Researcher: A phenylalanine sits in a loop of this target, an asterid cyclin, next to a helix bearing methionine, leucine and valine. Our binder is a 65-residue minibinder with three helices.

Target sequence: MGKQLAKDKEMGSSTYLRLGLESCNKAVSEPPKIFSILCFVLEKSIRKNEKLLKSSKCKNMATIFHSSIAPGVSIKQYIERIFKYSNCSPSCLVVAYIYMDKFLQQVGDRLTSLNVHRLLITSIVLAAKYVEDECYSNGYYAKVGGVSKEEMNRMEMRFLVSIDFRLHVTLETFNRYCSQLEIEQSAAGK

Starting binder sequence: SKETPEETAEMIRLAAQGMARQAEKLPGNRKDYQIFLKTLRNIIKGFPDDYRRHLGKLLRELEKI

Here is the predicted structure of the unmutated complex.
Amino acid sequence: MGKQLAKDKEMGSSTYLRLGLESCNKAVSEPPKIFSILCFVLEKSIRKNEKLLKSSKCKNMATIFHSSIAPGVSIKQYIERIFKYSNCSPSCLVVAYIYMDKFLQQVGDRLTSLNVHRLLITSIVLAAKYVEDECYSNGYYAKVGGVSKEEMNRMEMRFLVSIDFRLHVTLETFNRYCSQLEIEQSAAGK
Amino acid sequence: SKETPEETAEMIRLAAQGMARQAEKLPGNRKDYQIFLKTLRNIIKGFPDDYRRHLGKLLRELEKI
């Protein structure tokens, strides 16, 4: 599934190359460029959101996706662990980002250091199940994500309900998000 | 928010109906519909019993389309 999305090229095939979304040899020593771009975009979003919440008297409502304190593992370390042990394609990371963006819009929540880890494992697990030919059990994914199997199951269900079970990602939507991610990375270079 | 099994089934039916309409337009979309149903069958195994009952029945119906 994700490999098909990457292979169904659009006018912006150079964007695919710059994100590292082509079918690549797993023997390559570097993680795909989409990995670093995604980490950067998420960290930027969190910094912006936490500044807004500090200047506002509005309190965030804790959800099943929130931890009580920010986990010690960085976003980069967390995605690295998931990517290494989940055997997901680089395109799966784009699909997970699309799911996470849909989720946040639908529930009206903002990405913060308190919810990003649980949203990441949940969105990547759902993306892997939809995109990849083979996937692991929720017990395994729970170990990778550092949560209990029961928590993994509940987060998965809550996430799906929140996006109305709309797991399908069209090539048009996929390509739009790829372009958006690349633009956000380029803007940070200023 | 707390959804009932019936409301959850309706969400899935609406998503599946949208994909079924697209499958009528393009042959490749039929495969996407089949993948969607396969994915949901795997996922609902982790749901509570009352949800599994309702959703299992729905998925069997959707597979016949």

How does the binder meet that phenylalanine?

Modeller: The structures and binding effects discussed here all come from computation, and none is an experimental finding. The target's Phe165 is surrounded by the binder's Thr8, Met11, Ile12, Leu40 and Phe47. The binder's second helix also runs past the target's Lys129 and Tyr130.

Researcher: Does the A15S variant enhance predicted binding?

Modeller: No, predicted binding is essentially unaltered. Ala15, in the binder's first helix, only grazes the target's Asp164, Phe165 and Arg166. Ser15 rests against Phe165, with the binder in a different pose, but its hydroxyl gains no hydrogen bond to the target. Either small residue seems tolerable, and Ala15 stays.

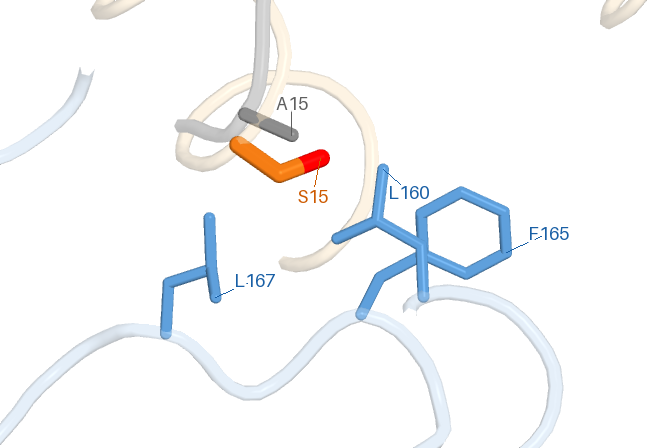
A15S near the target's Leu160, Phe165 and Leu167, with the old binder laid onto the new pose, the old side chain gray, the new one orange and target residues blue. Each close-up shows one of several predicted models, with close polar atoms joined by dashes; the description keeps to bonds found in a majority of the models.

Researcher: Is predicted binding gained or reduced with L40K?

Modeller: Greatly reduced. Leu40, in the second helix, lies against the target's Phe165. Lysine still reaches the ring, but the pose shifts and the binder's Thr8 and Ile12 lose touch with it. A charged group probably sits poorly in such oily surroundings, so Leu40 is kept.

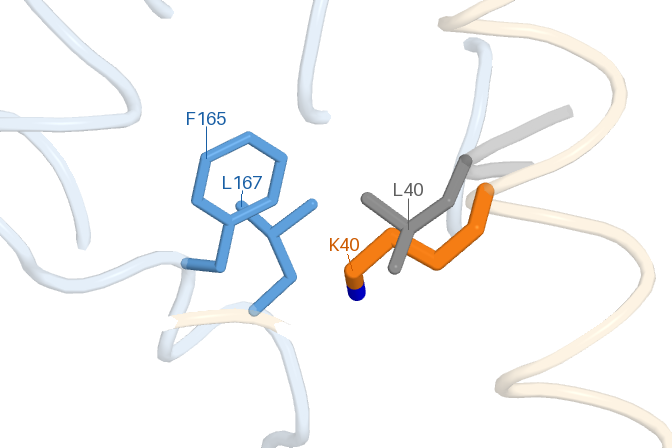
L40K with the target's Phe165 and Leu167.

Researcher: How would you classify the effect of I35K on computed affinity: enhancing, neutral or detrimental?

Modeller: Enhancing. Ile35, also in the second helix, touches the target's Met1 and Tyr130. Lys35 gives up Met1, stays against Tyr130 and hydrogen-bonds to the backbone of Val131. Lysine plausibly suits this spot because its carbon chain can lie along a ring while its tip reaches a carbonyl. This becomes the best design so far.

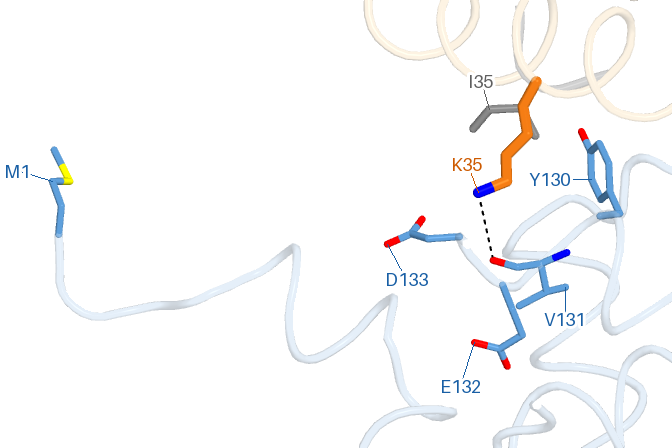
I35K with the target's Met1, Tyr130, Val131, Glu132 and Asp133.

Researcher: What is the net predicted effect when that design is altered to give the K35Y variant?

Modeller: A net loss in binding. Tyr35 hydrogen-bonds to the backbone of the target's Tyr130 and Glu132, but lacks lysine's packing against Tyr130 and its bond to Val131. Elsewhere, the binder's Met11 leaves Phe165 and its Ile43 leaves Glu156. A rigid, neutral ring may fit less easily than a flexible, positive chain. Lys35 remains.

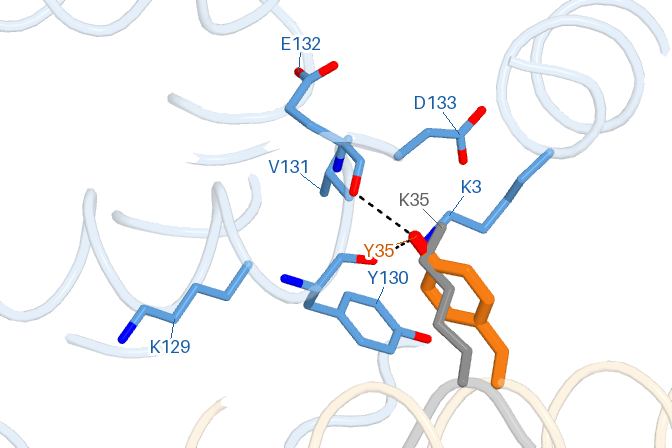
K35Y with the target's Lys129, Tyr130, Val131 and Glu132.

Researcher: Would one anticipate the N42R variant to bind less well than the best design so far?

Modeller: No, one would anticipate far better binding. Asn42, in the second helix, hardly reaches the target's Lys129 and Cys135. Arg42 lies against both and hydrogen-bonds to the backbone of Lys129, Glu132 and Asp133. Its length and broad guanidinium group appear well matched to the carbonyls of this acidic loop.

The pose also shifts: the binder's Thr8, Met11 and Ile12 leave Phe165, while Met11 settles on Met157 and Arg158, and Leu14 on Val161. Arg42 is carried forward.

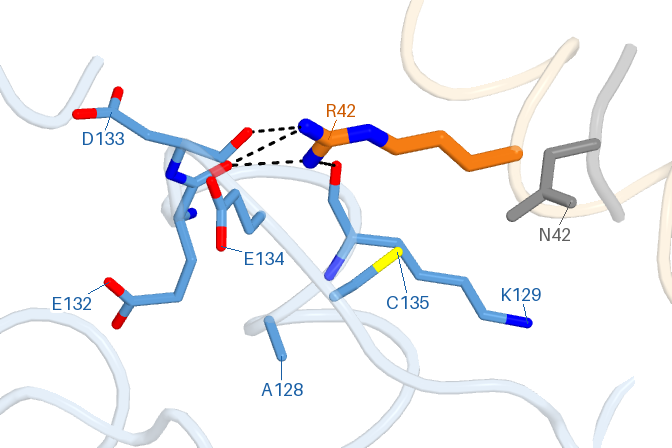
N42R with the target's Lys129, Glu132, Asp133 and Cys135.

Researcher: After E3A and M11Q together, is the binder predicted to attach better than before?

Modeller: No, much less well. Glu3, in the binder's opening loop, has a salt bridge to the target's Arg158, whereas Ala3 just touches Val161. Met11, in the first helix, trades its place on Met157 and Arg158 for glutamine's contact with Phe165 and hydrogen bonds to Asp164 and the Val161 backbone. The pose moves, breaking the salt bridge from the binder's Arg21 to Asp164. Lost charge pairing or lost nonpolar contact could be responsible, but the swaps cannot be judged separately. Neither is kept.

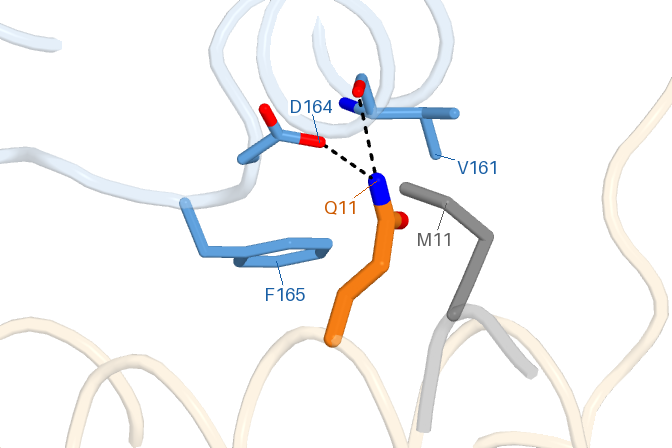
M11Q with the target's Val161, Asp164 and Phe165, the old binder laid onto the new pose.

Researcher: Does M19I enhance binding in the model?

Modeller: No, modelled binding is about the same. Methionine and isoleucine both rest on the target's Phe165 from the first helix, so either hydrophobic shape seems adequate. The binder's Gln22 loses its hydrogen bond to the Asp164 side chain at no evident cost. Met19 stays.

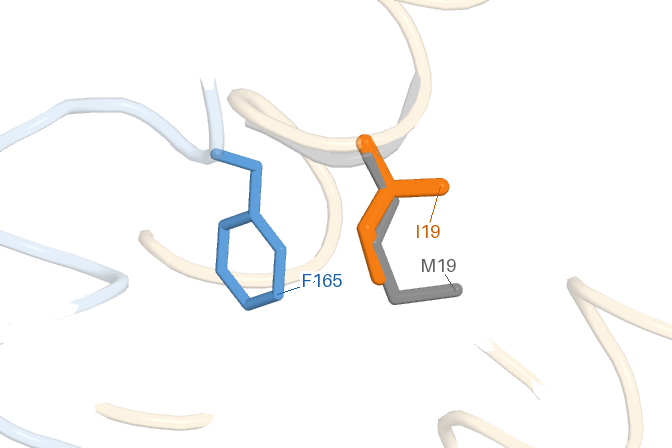
M19I with the target's Phe165.

Researcher: With Q22E, is computed binding gained or reduced?

Modeller: Sharply reduced. Gln22, in the first helix, hydrogen-bonds to the backbone and side chain of the target's Asp164 and leans on Phe165 and Arg166. Glu22 holds no lasting contact, and the pose shifts, taking the binder's Met11 off Met157 and Arg158. Glutamate has much the same shape, but cannot donate those bonds and is likely repelled by Asp164. Gln22 is retained.

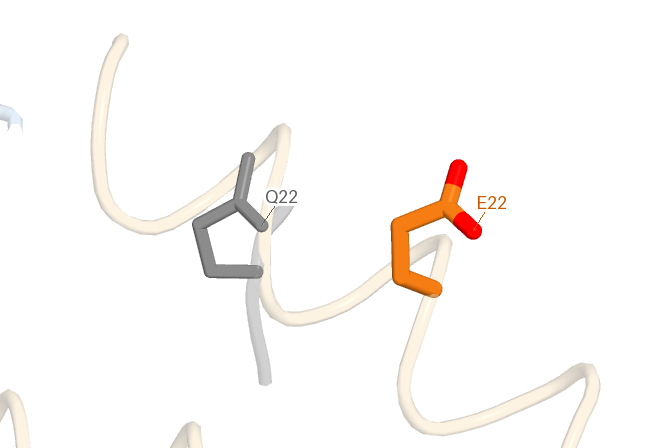
Q22E, with the old binder laid onto the new pose and no target residue close enough to be drawn.

Researcher: Is the predicted effect of D32L on affinity enhancing, neutral or detrimental?

Modeller: Strongly detrimental. Asp32, in the second helix, touches the target's His168, and so does Leu32. Yet the pose shifts, and the binder's Met11 and Leu14 lose contacts on the target helix. A small acidic group may suit the histidine better, though the local contacts do not explain the loss. Asp32 stays.

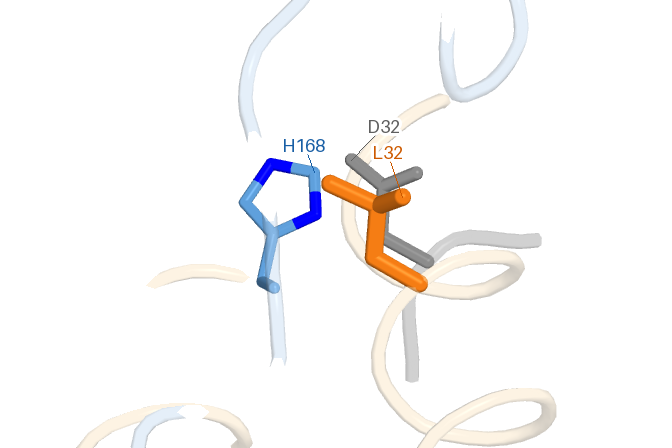
D32L with the target's His168.

Researcher: What net effect is predicted when the best design so far takes on K38R and F47Q?

Modeller: A net gain in binding. Lys38, in the second helix, has no stable partner on the target, while Arg38 hydrogen-bonds to the Tyr130 backbone. Phe47, in the loop after that helix, rests on the target's Met157. Gln47 preserves that contact, adds one with Asn153, and hydrogen-bonds to Glu156 and the Asn153 backbone. The binder's Ile43, Gly46 and Leu55 gain contacts nearby, although Gln22 loses its bond to the Asp164 side chain.

Both new residues seem to satisfy polar groups bordering the hydrophobic patch, but neither can take the credit alone. Both are carried forward.

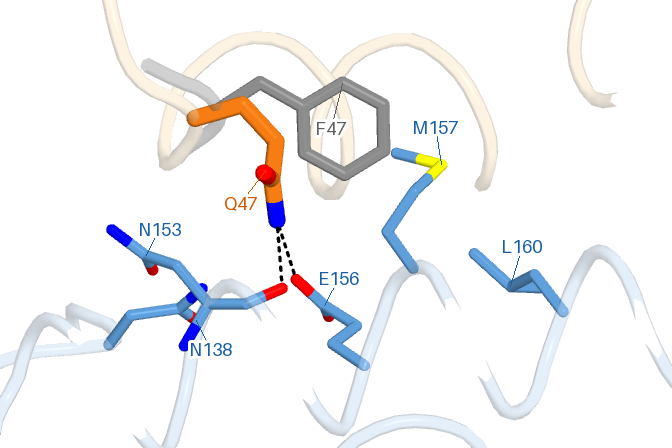
F47Q with the target's Asn153, Glu156, Met157 and Leu160.

Researcher: Would one anticipate weaker binding from the L26A variant?

Modeller: Yes, far weaker binding is anticipated. Leu26, in the loop after the first helix, sits against the target's His168, and alanine makes no steady contact. Farther away, the binder's Ser1 loses its backbone hydrogen bond to Arg154, and Met11 comes off Met157 and Arg158. Leucine's reach probably helps to seat this end of the binder, and it is kept.

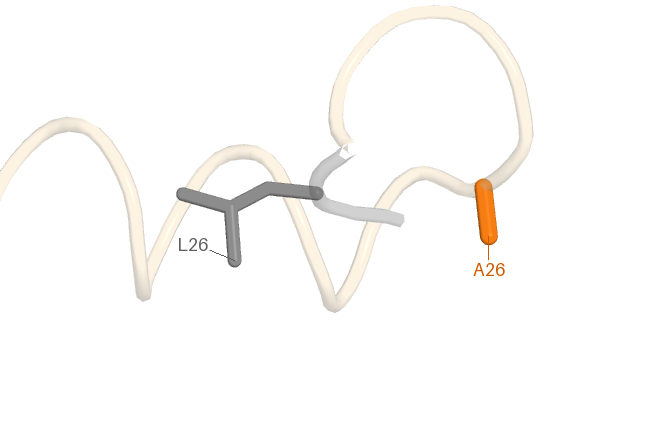
L26A, with the old binder laid onto the new pose and no target residue near enough to be drawn.

Researcher: After P48G, does the modelled binder attach better than before?

Modeller: No, it is predicted to attach much less well. Pro48, in the loop before the third helix, touches the target's Asn153, and Gly48 loses that contact. The binder's Met11 again leaves Met157 and Arg158. Glycine removes both a contact surface and a restraint on the backbone, which may loosen the loop carrying Gln47. Pro48 remains.

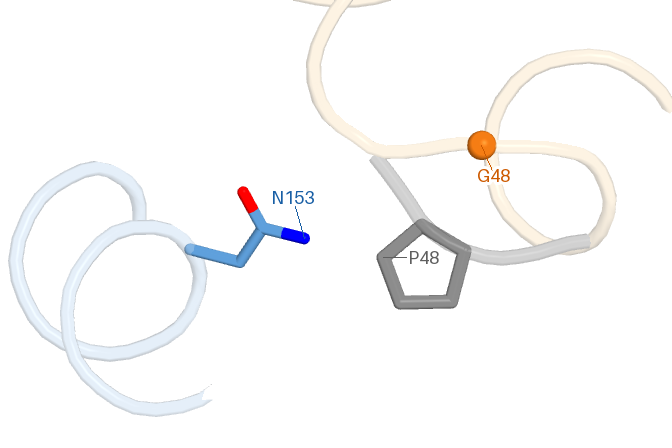
P48G with the target's Asn153.

Researcher: Does the variant with D32Y and R42K enhance predicted binding?

Modeller: No, it greatly reduces predicted binding. Tyr32 keeps aspartate's contact with the target's His168 and adds Met1. Lys42 preserves most of arginine's interactions but misses the Asp133 backbone, and the pose shifts. Lysine may span that loop less well, but replacing Asp32 with leucine is costly by itself, so the blame could lie at either position. Both swaps are dropped.

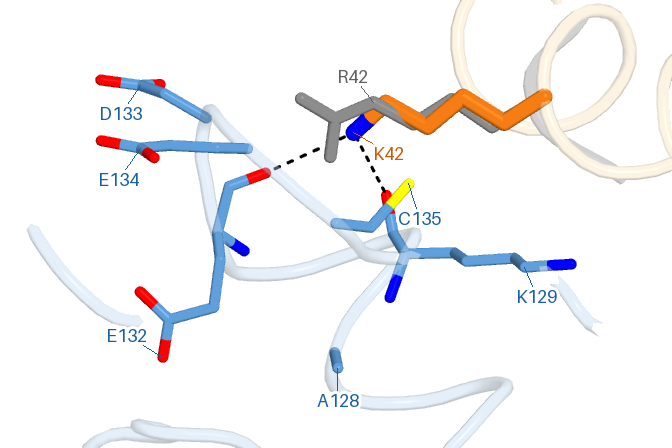
R42K with the target's Lys129, Glu132, Asp133 and Cys135.

Researcher: Is predicted binding gained or reduced with K35I, which restores the starting residue?

Modeller: Reduced, by a large margin. In the best design so far, Lys35 lies against the target's Tyr130 without its earlier hydrogen bond, and Ile35 makes the same contact. The differences are distant, with the binder's Met11 leaving Met157 and Arg158. The local contacts offer no explanation, though a positive charge near the acidic loop would fit lysine's advantage over both isoleucine and tyrosine. Lys35 stays.

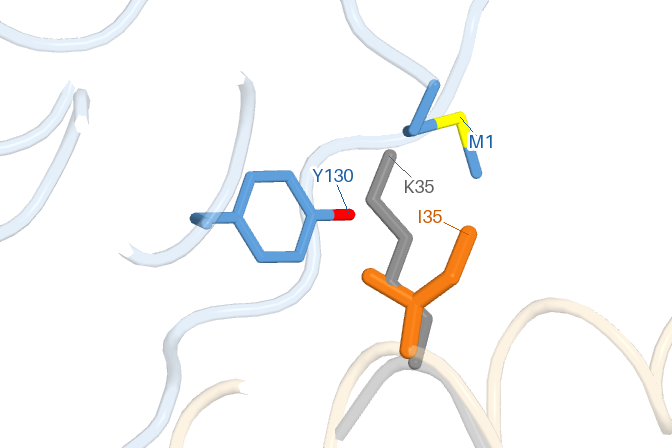
K35I with the target's Met1 and Tyr130.

Researcher: How would you classify Q47N with Y51W for computed affinity: enhancing, neutral or detrimental?

Modeller: Markedly detrimental. Asn47 loses glutamine's hold on the target's Asn153, Glu156 and Met157. In the third helix, Tyr51 rests on Met157, but Trp51 only brushes it. The binder's Ile43, Gly46 and Leu55 lose contacts too, and its Lys25 comes near the like-charged Arg166. Asparagine may be too short, tryptophan too bulky, or both. Neither is adopted.

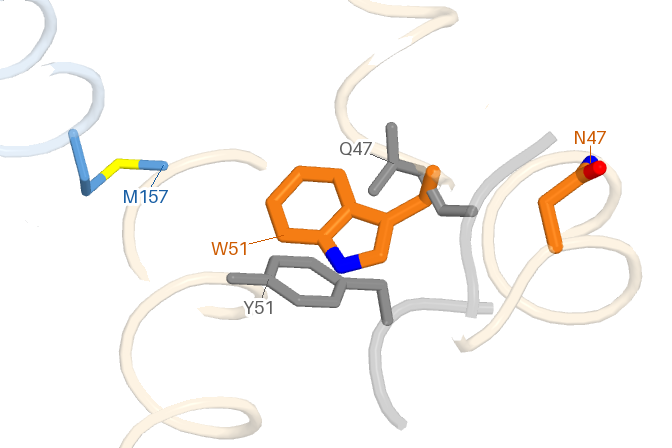
Q47N and Y51W with the target's Met157, the old binder laid onto the new pose.

Researcher: Which design is best overall?

Modeller: The one carrying I35K, K38R, N42R and F47Q. It is predicted to bind far better than the starting design, and its interface is modelled with confidence.

Final binder sequence: SKETPEETAEMIRLAAQGMARQAEKLPGNRKDYQKFLRTLRRIIKGQPDDYRRHLGKLLRELEKI

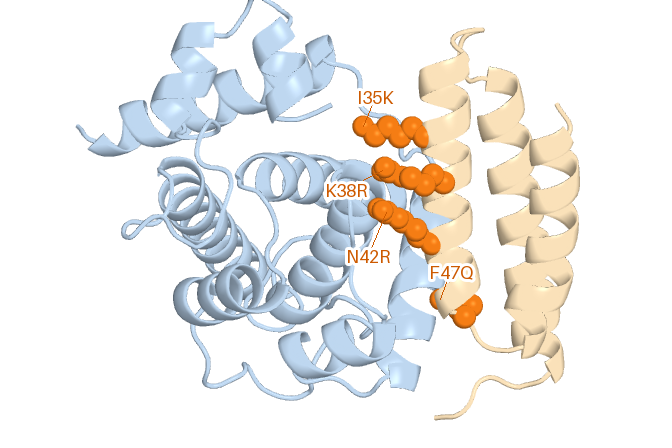
The whole final complex, with the target pale blue, the binder pale orange and side chains that differ from the start as orange spheres.

Researcher: What does this target want from a binder?

Modeller: The predictions favor nonpolar cover for the target's Phe165, supplied by the binder's Ala15, Met19 and Leu40, and for its Met157 and Val161, supplied by Met11, Leu14, Tyr51 and Leu55. Around that core they favor long hydrogen-bond donors. The binder's Arg42 engages the target backbone at Lys129, Glu132 and Asp133, with Lys35 and Arg38 beside Tyr130. Its Gln22 meets Asp164, and Gln47 meets Asn153 and Glu156, though the benefit of Arg38 and Gln47 is only seen jointly.

The predictions tolerate serine at binder position 15 and isoleucine at 19. They disfavor lysine at 40, an acid at 22, isoleucine or tyrosine at 35, and trimming Leu26 or Pro48. Beside the target's His168, they prefer a binder that keeps Asp32 over one with a larger, more hydrophobic side chain there.